# Shaping a nanobody against a stress-response barrel protein

The target is a stress-response A/B barrel domain-containing protein from Vibrio ishigakensis. Its site consists of two helical stretches and a neighbouring loop.

Target sequence: MTIQHYVLFKLNDSVPSDEVARGMLPFVAKLSGIPGVLSATFSQNGFQRDGNFDLMLQVSLQDKSALETYIAHPIHKRFSAQIQPFIETKVKFDRVMG

The binder is a nanobody of 122 residues, with binding loops called CDR1, CDR2 and CDR3.

Starting sequence: QVQLVESGGGLVQAGGSLRLSCAASGSISSLDKIGWYRQAPGKQRELVAVITRRGYPGYADSVEGRSTISSDNAKNTVYLQLSSLKPEDTAVYYCNAIKISEENEDDFDDYWGQGTQVTVSS

All structures and outcomes here are computed predictions, untested by experiment. Numbering runs sequentially along each chain, without an antibody scheme. Each trial changes the running best, initially the starting nanobody, and only changes that improve on it are carried forward.

## CDR3 and the helix face

Problem: If aspartate in place of Phe108 is the only difference from the running best, does binding remain the same?

Solution: No, it is predicted to decrease. Phe108 rests against the target's Pro26, Phe27 and Lys30, whereas aspartate finds no lasting contact. The binder's Ile100 and Asp106 also lose contacts along this helix. A short, charged side chain probably covers this largely nonpolar patch poorly.

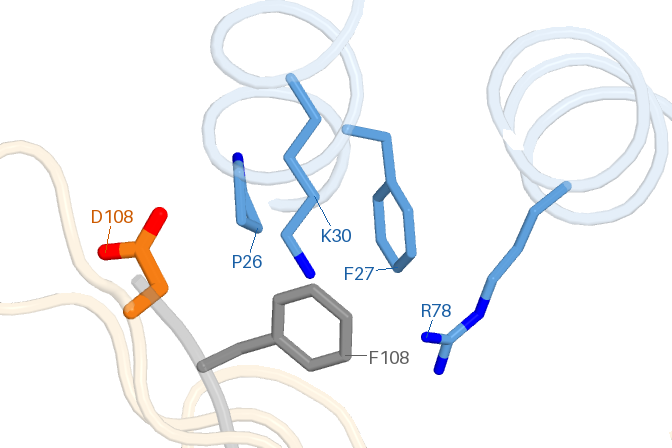
Aspartate (orange) in place of Phe108 (gray), with the target's Pro26, Phe27, Lys30 and Arg78 in blue. Each close-up shows one of several predicted models, with close polar atoms joined by dashes; the discussion ignores those that don't recur across predictions.

## CDR2 and the edge of the site

Problem: Rate arginine in place of Gly58 as a change to binding.

Solution: Very harmful, most likely. Gly58 only grazes the target's Pro85 and Phe86, yet the variant cannot be placed reliably on the target. The position may need glycine's small size or backbone freedom.

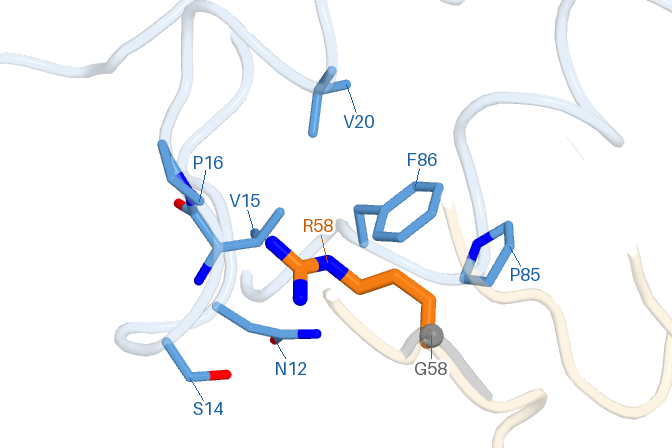
Arginine in place of Gly58, overlaid on the earlier pose near the target's Val15, Pro85 and Phe86.

Problem: Could you say whether threonine in place of Arg54 is favourable for binding?

Solution: No, it is predicted to be strongly unfavourable. Arg54 forms salt bridges with the target's Asp18 and Glu19. Threonine still touches and hydrogen-bonds to Glu19, but cannot pair with either charge. That loss appears to outweigh any relief from removing a positive charge near the target's Arg22.

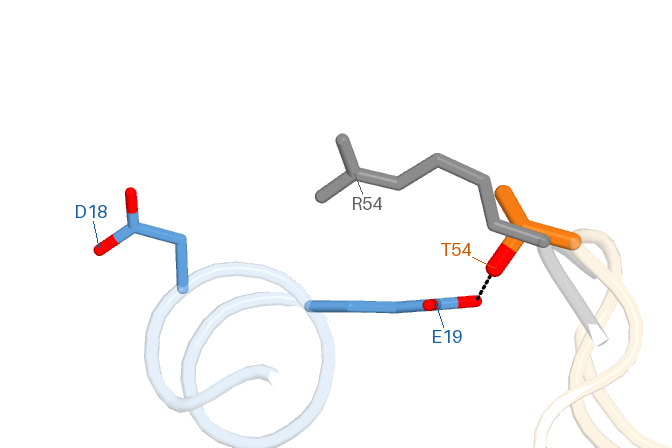
Threonine in place of Arg54, with the target's Asp18 and Glu19.

Problem: Evaluate methionine in place of Thr52, together with isoleucine in place of Tyr59.

Solution: The pair probably falls far short of the running best. Thr52 hydrogen-bonds to the target's Glu19 and touches its Phe86, while Tyr59 bonds backbone to backbone with its Pro85. The variant has no dependable pose. Losing threonine's hydroxyl may matter, but neither change is isolated.

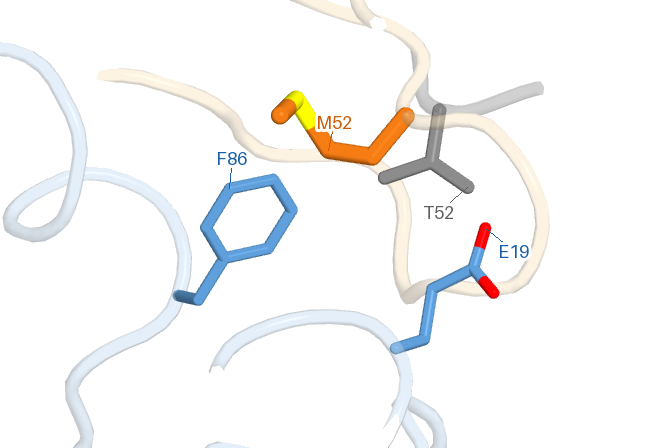
Methionine in place of Thr52, overlaid on the earlier pose beside the target's Glu19 and Phe86.

## The loops across both helices

Problem: Tighter or looser binding with tryptophan in place of Asp32?

Solution: Neither, really, in the prediction. Asp32 has no stable partner, whereas tryptophan reaches the target's Gly23, Met24, Phe27 and Phe86 and bonds to the backbone of its Glu19. However, the binder's Tyr37 and Arg54 lose hydrogen bonds, which may cancel the gain. Asp32 stays.

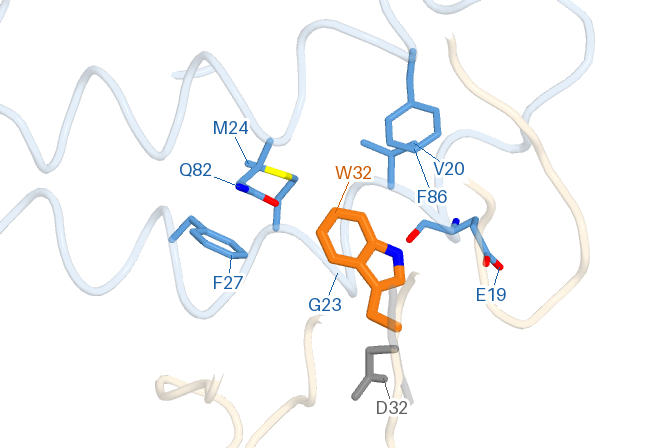
Tryptophan in place of Asp32, with the target's Glu19, Gly23, Met24, Phe27 and Phe86.

Problem: Can I order glutamate in place of Asp107, with methionine in place of Phe108, without losing binding?

Solution: Yes, binding is expected to improve, and both changes enter the running best. Methionine keeps the packing against the target's Pro26 and Phe27, though not its Lys30, while position 107 remains peripheral. The binder's Lys33, Tyr37 and Asp61 gain hydrogen bonds. A flexible nonpolar side chain may let the interface settle, but the credit belongs to the pair.

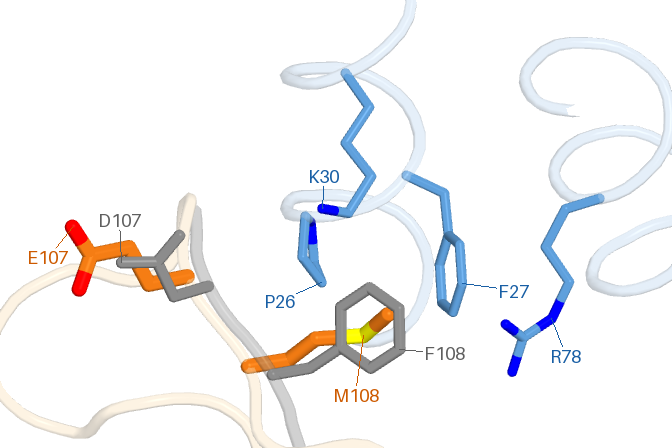
Glutamate in place of Asp107 and methionine in place of Phe108, with the target's Pro26, Phe27, Lys30 and Arg78.

Problem: With alanine in place of Gly58 and arginine in place of Tyr59 as the only differences, does binding remain the same?

Solution: No, predicted binding drops sharply. Both original residues merely brush the surface around the target's Pro85, and no convincing complex emerges once they are replaced. This fits a need for glycine at 58, although the arginine could also contribute.

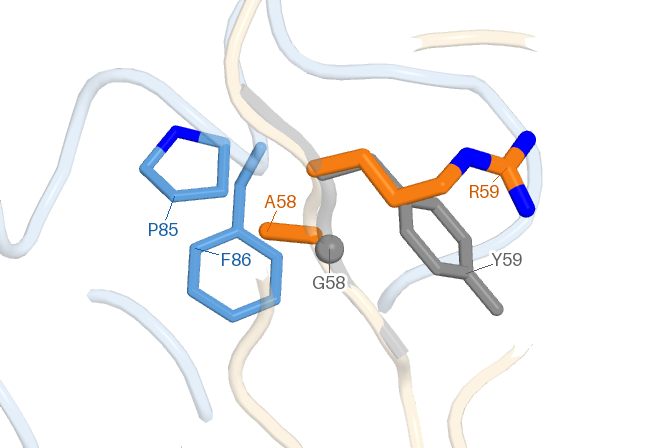
Alanine in place of Gly58 and arginine in place of Tyr59, overlaid on the earlier pose by the target's Pro85 and Phe86.

Problem: Rate phenylalanine in place of Lys33 as a change to binding.

Solution: Beneficial, most likely, and it joins the running best. Lysine hydrogen-bonds to the target's Gln82 and Gly23 backbone. Phenylalanine gives up those bonds and nestles against the target's Gly23, Met24, Phe27, Gln82 and Phe86. This mostly nonpolar surface spanning the helices seems to suit a ring better than a charge, which is costly to remove from water.

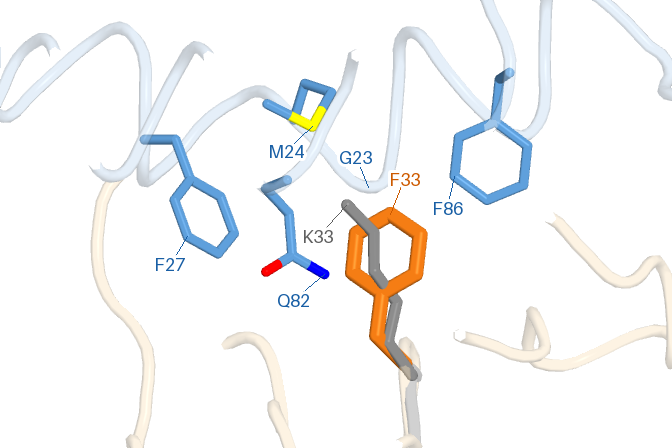
Phenylalanine in place of Lys33, with the target's Gly23, Met24, Phe27, Gln82 and Phe86.

## The rim of the interface

Problem: Could you say whether methionine in place of Tyr59 favours binding?

Solution: It is predicted to be neutral, so tyrosine stays. Either residue only skims the target's Gln84 and Pro85, suggesting that the aromatic ring contributes little here.

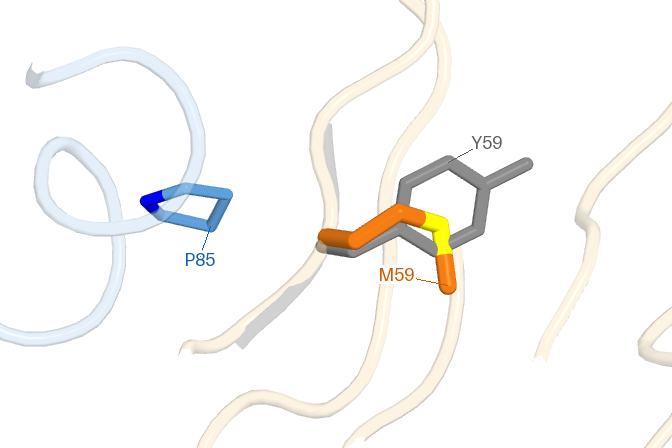
Methionine in place of Tyr59, with the target's Pro85.

Problem: Evaluate leucine in place of Asp106 against the running best.

Solution: It probably matches the running best, and is not kept. Both side chains lie against the target's Ala29. Leucine finds no further partner, so its extra hydrophobicity apparently buys nothing.

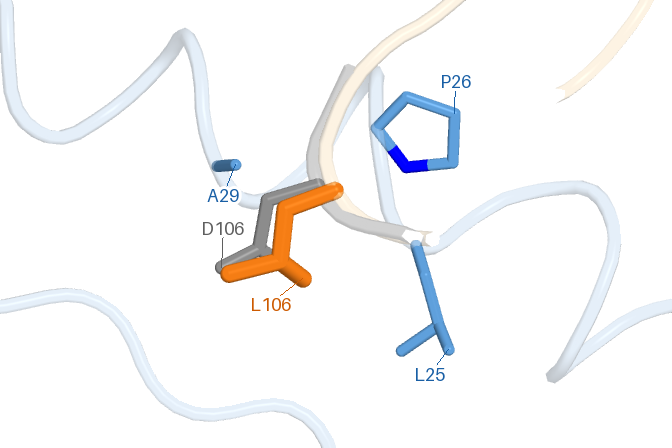
Leucine in place of Asp106, with the target's Leu25, Pro26 and Ala29.

## The nonpolar centre and its flanks

Problem: Tighter or looser binding with glycine in place of Phe33 and serine in place of Arg54?

Solution: Much looser, by prediction. Glycine removes the ring that spans the helices, and serine removes the charge that pairs with the target's Asp18 and Glu19. Both losses plausibly matter, but their shares are unknown and the variant's placement is too uncertain to inspect.

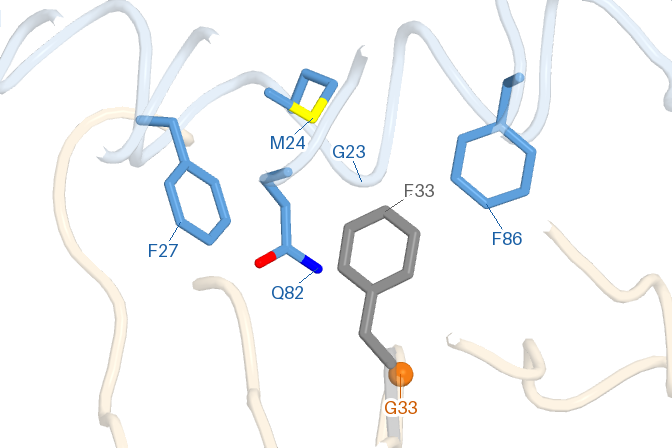
Glycine in place of Phe33, overlaid on the earlier pose with the target's Met24, Phe27 and Phe86.

Problem: Can I order isoleucine in place of Pro57, with arginine in place of Ile98, without losing binding?

Solution: No, binding is expected to fall steeply. Pro57 hardly reaches the target's Phe86, while Ile98 sits against its Phe27. The variant yields no trustworthy pose. Pushing a long, charged side chain into the nonpolar centre is a reasonable suspect, though the trial does not separate the changes.

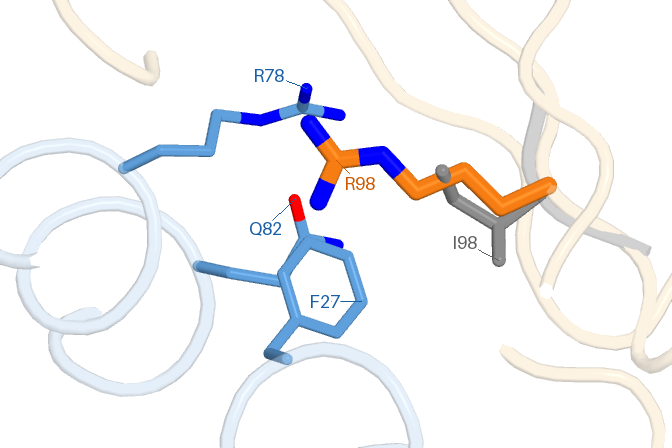
Arginine in place of Ile98, overlaid on the earlier pose with the target's Phe27, Arg78 and Gln82.

## CDR2 and its surroundings

Problem: If leucine in place of Pro57 is the only difference, does binding remain the same?

Solution: No, it is predicted to increase, and leucine enters the running best. Proline's glancing contact with the target's Phe86 gives way to a backbone hydrogen bond with its Ser14. Proline restricts the backbone and lacks an amide hydrogen, so the gain may come from freeing the main chain more than from leucine's side chain.

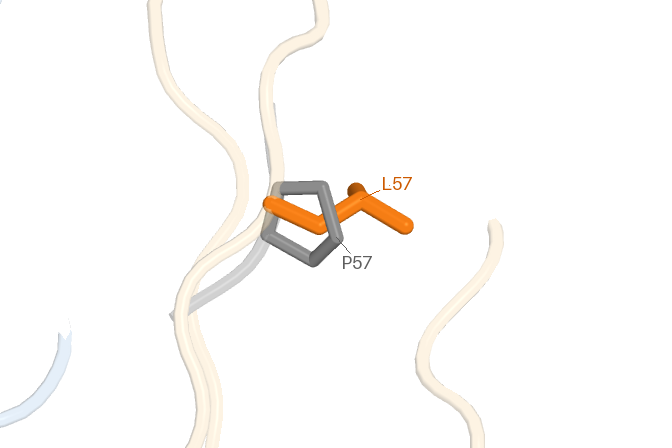
Leucine in place of Pro57, with no target residue near enough to be drawn.

Problem: Rate leucine in place of Tyr59 as a change to binding.

Solution: Neutral, most likely, and tyrosine remains. Both residues make only faint contact with the target's Pro85. The binder's Val50 loses its packing on that proline, at no evident cost. As with methionine, position 59 seems tolerant of another nonpolar side chain.

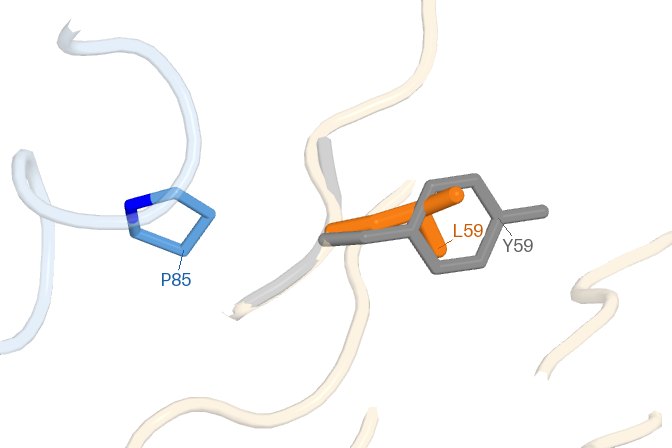
Leucine in place of Tyr59, with the target's Pro85.

Problem: Could you say whether asparagine in place of Phe33, with glycine in place of Arg54, is favourable?

Solution: No, the pair is predicted to be unfavourable. Asparagine retains only a light touch on the target's Gln82, leaving the nonpolar centre without its ring. Glycine keeps the backbone bond to the target's Glu19 but loses the salt bridges. New packing by the binder's Tyr37 and Leu47 apparently cannot offset the combined loss.

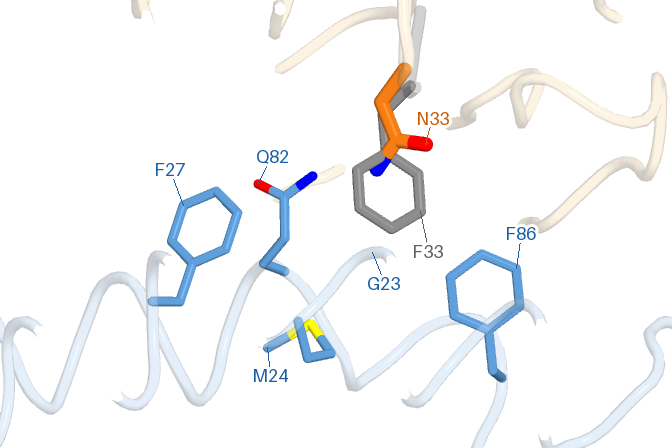
Asparagine in place of Phe33, with the target's Met24, Phe27, Gln82 and Phe86.

Problem: Evaluate histidine in place of Tyr56 against the running best.

Solution: The two probably perform alike, so tyrosine stays. Both rings lean on the target's Val15 and Pro16. Histidine also touches its Ser14 and trades packing on its Glu19 for a hydrogen bond. Elsewhere, the binder's Glu105 gains a salt bridge to the target's Arg22, while the binder's Phe33 loses contact with the target's Phe27. The exchanges seem to balance.

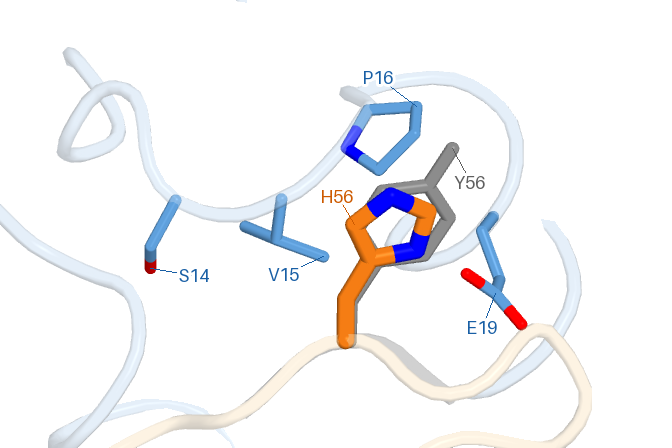
Histidine in place of Tyr56, with the target's Ser14, Val15, Pro16 and Glu19.

Problem: Tighter or looser binding with isoleucine in place of Val50?

Solution: Looser, as modelled. Both residues press against the target's Pro85 and Phe86, so the contacts do not explain the drop. The extra carbon may crowd an already snug fit.

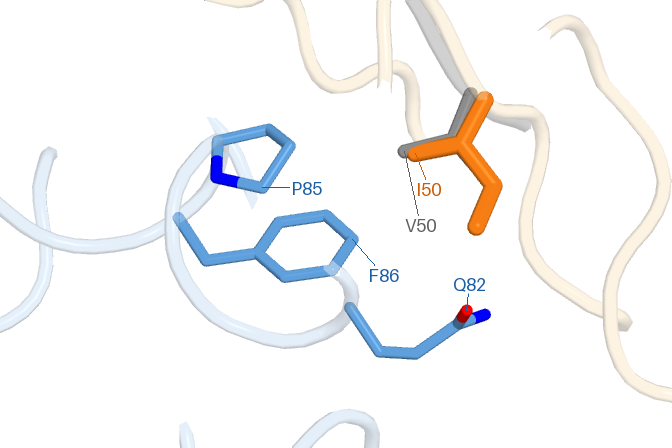
Isoleucine in place of Val50, with the target's Gln82, Pro85 and Phe86.

Problem: Can I order aspartate in place of Gly58 without worrying about binding?

Solution: No, a large drop is predicted. Glycine lies lightly against the target's Pro85 and Phe86, and the aspartate variant finds no credible pose. Since arginine fares similarly, size or backbone shape is a likelier cause than the sign of the charge.

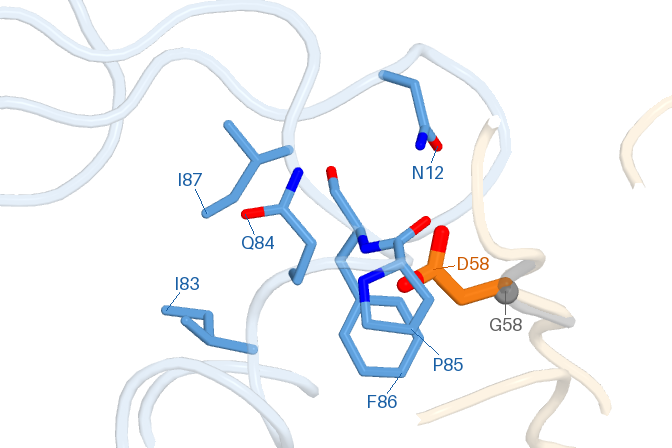
Aspartate in place of Gly58, overlaid on the earlier pose near the target's Gln84, Pro85 and Phe86.

## What this target wants

The best design overall carries phenylalanine in place of Lys33, leucine in place of Pro57, glutamate in place of Asp107 and methionine in place of Phe108. It is predicted to be far better than the start, with a confidently modelled interface.

Its sequence: QVQLVESGGGLVQAGGSLRLSCAASGSISSLDFIGWYRQAPGKQRELVAVITRRGYLGYADSVEGRSTISSDNAKNTVYLQLSSLKPEDTAVYYCNAIKISEENEDEMDDYWGQGTQVTVSS

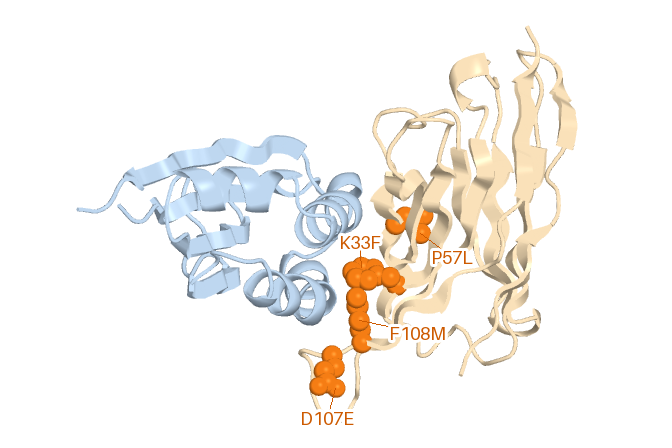
The whole final complex, with the target pale blue, the binder pale orange and the changed side chains as orange spheres.

The predictions favour nonpolar cover for the target's helices: an aromatic ring at binder position 33, and a hydrophobic side chain at 108, best seen as methionine alongside Glu107. The binder's Ile98 and Val50 extend that cover over the target's Phe27, Pro85 and Phe86.

Around this centre, they favour arginine at binder position 54, facing the target's acidic Asp18 and Glu19, together with leucine over proline at 57 and glycine at 58. The best design also retains polar links from its Thr52, Tyr37 and Asp110 to the target's Glu19, Gln82 and Arg78, respectively.

They argue against adding a side chain at binder position 58, removing the charge at 54, enlarging Val50, or putting charged or small polar residues against the nonpolar centre. Binder positions 32, 56, 59 and 106 tolerate the single changes tried, but offer no predicted gain, even where new contacts appear.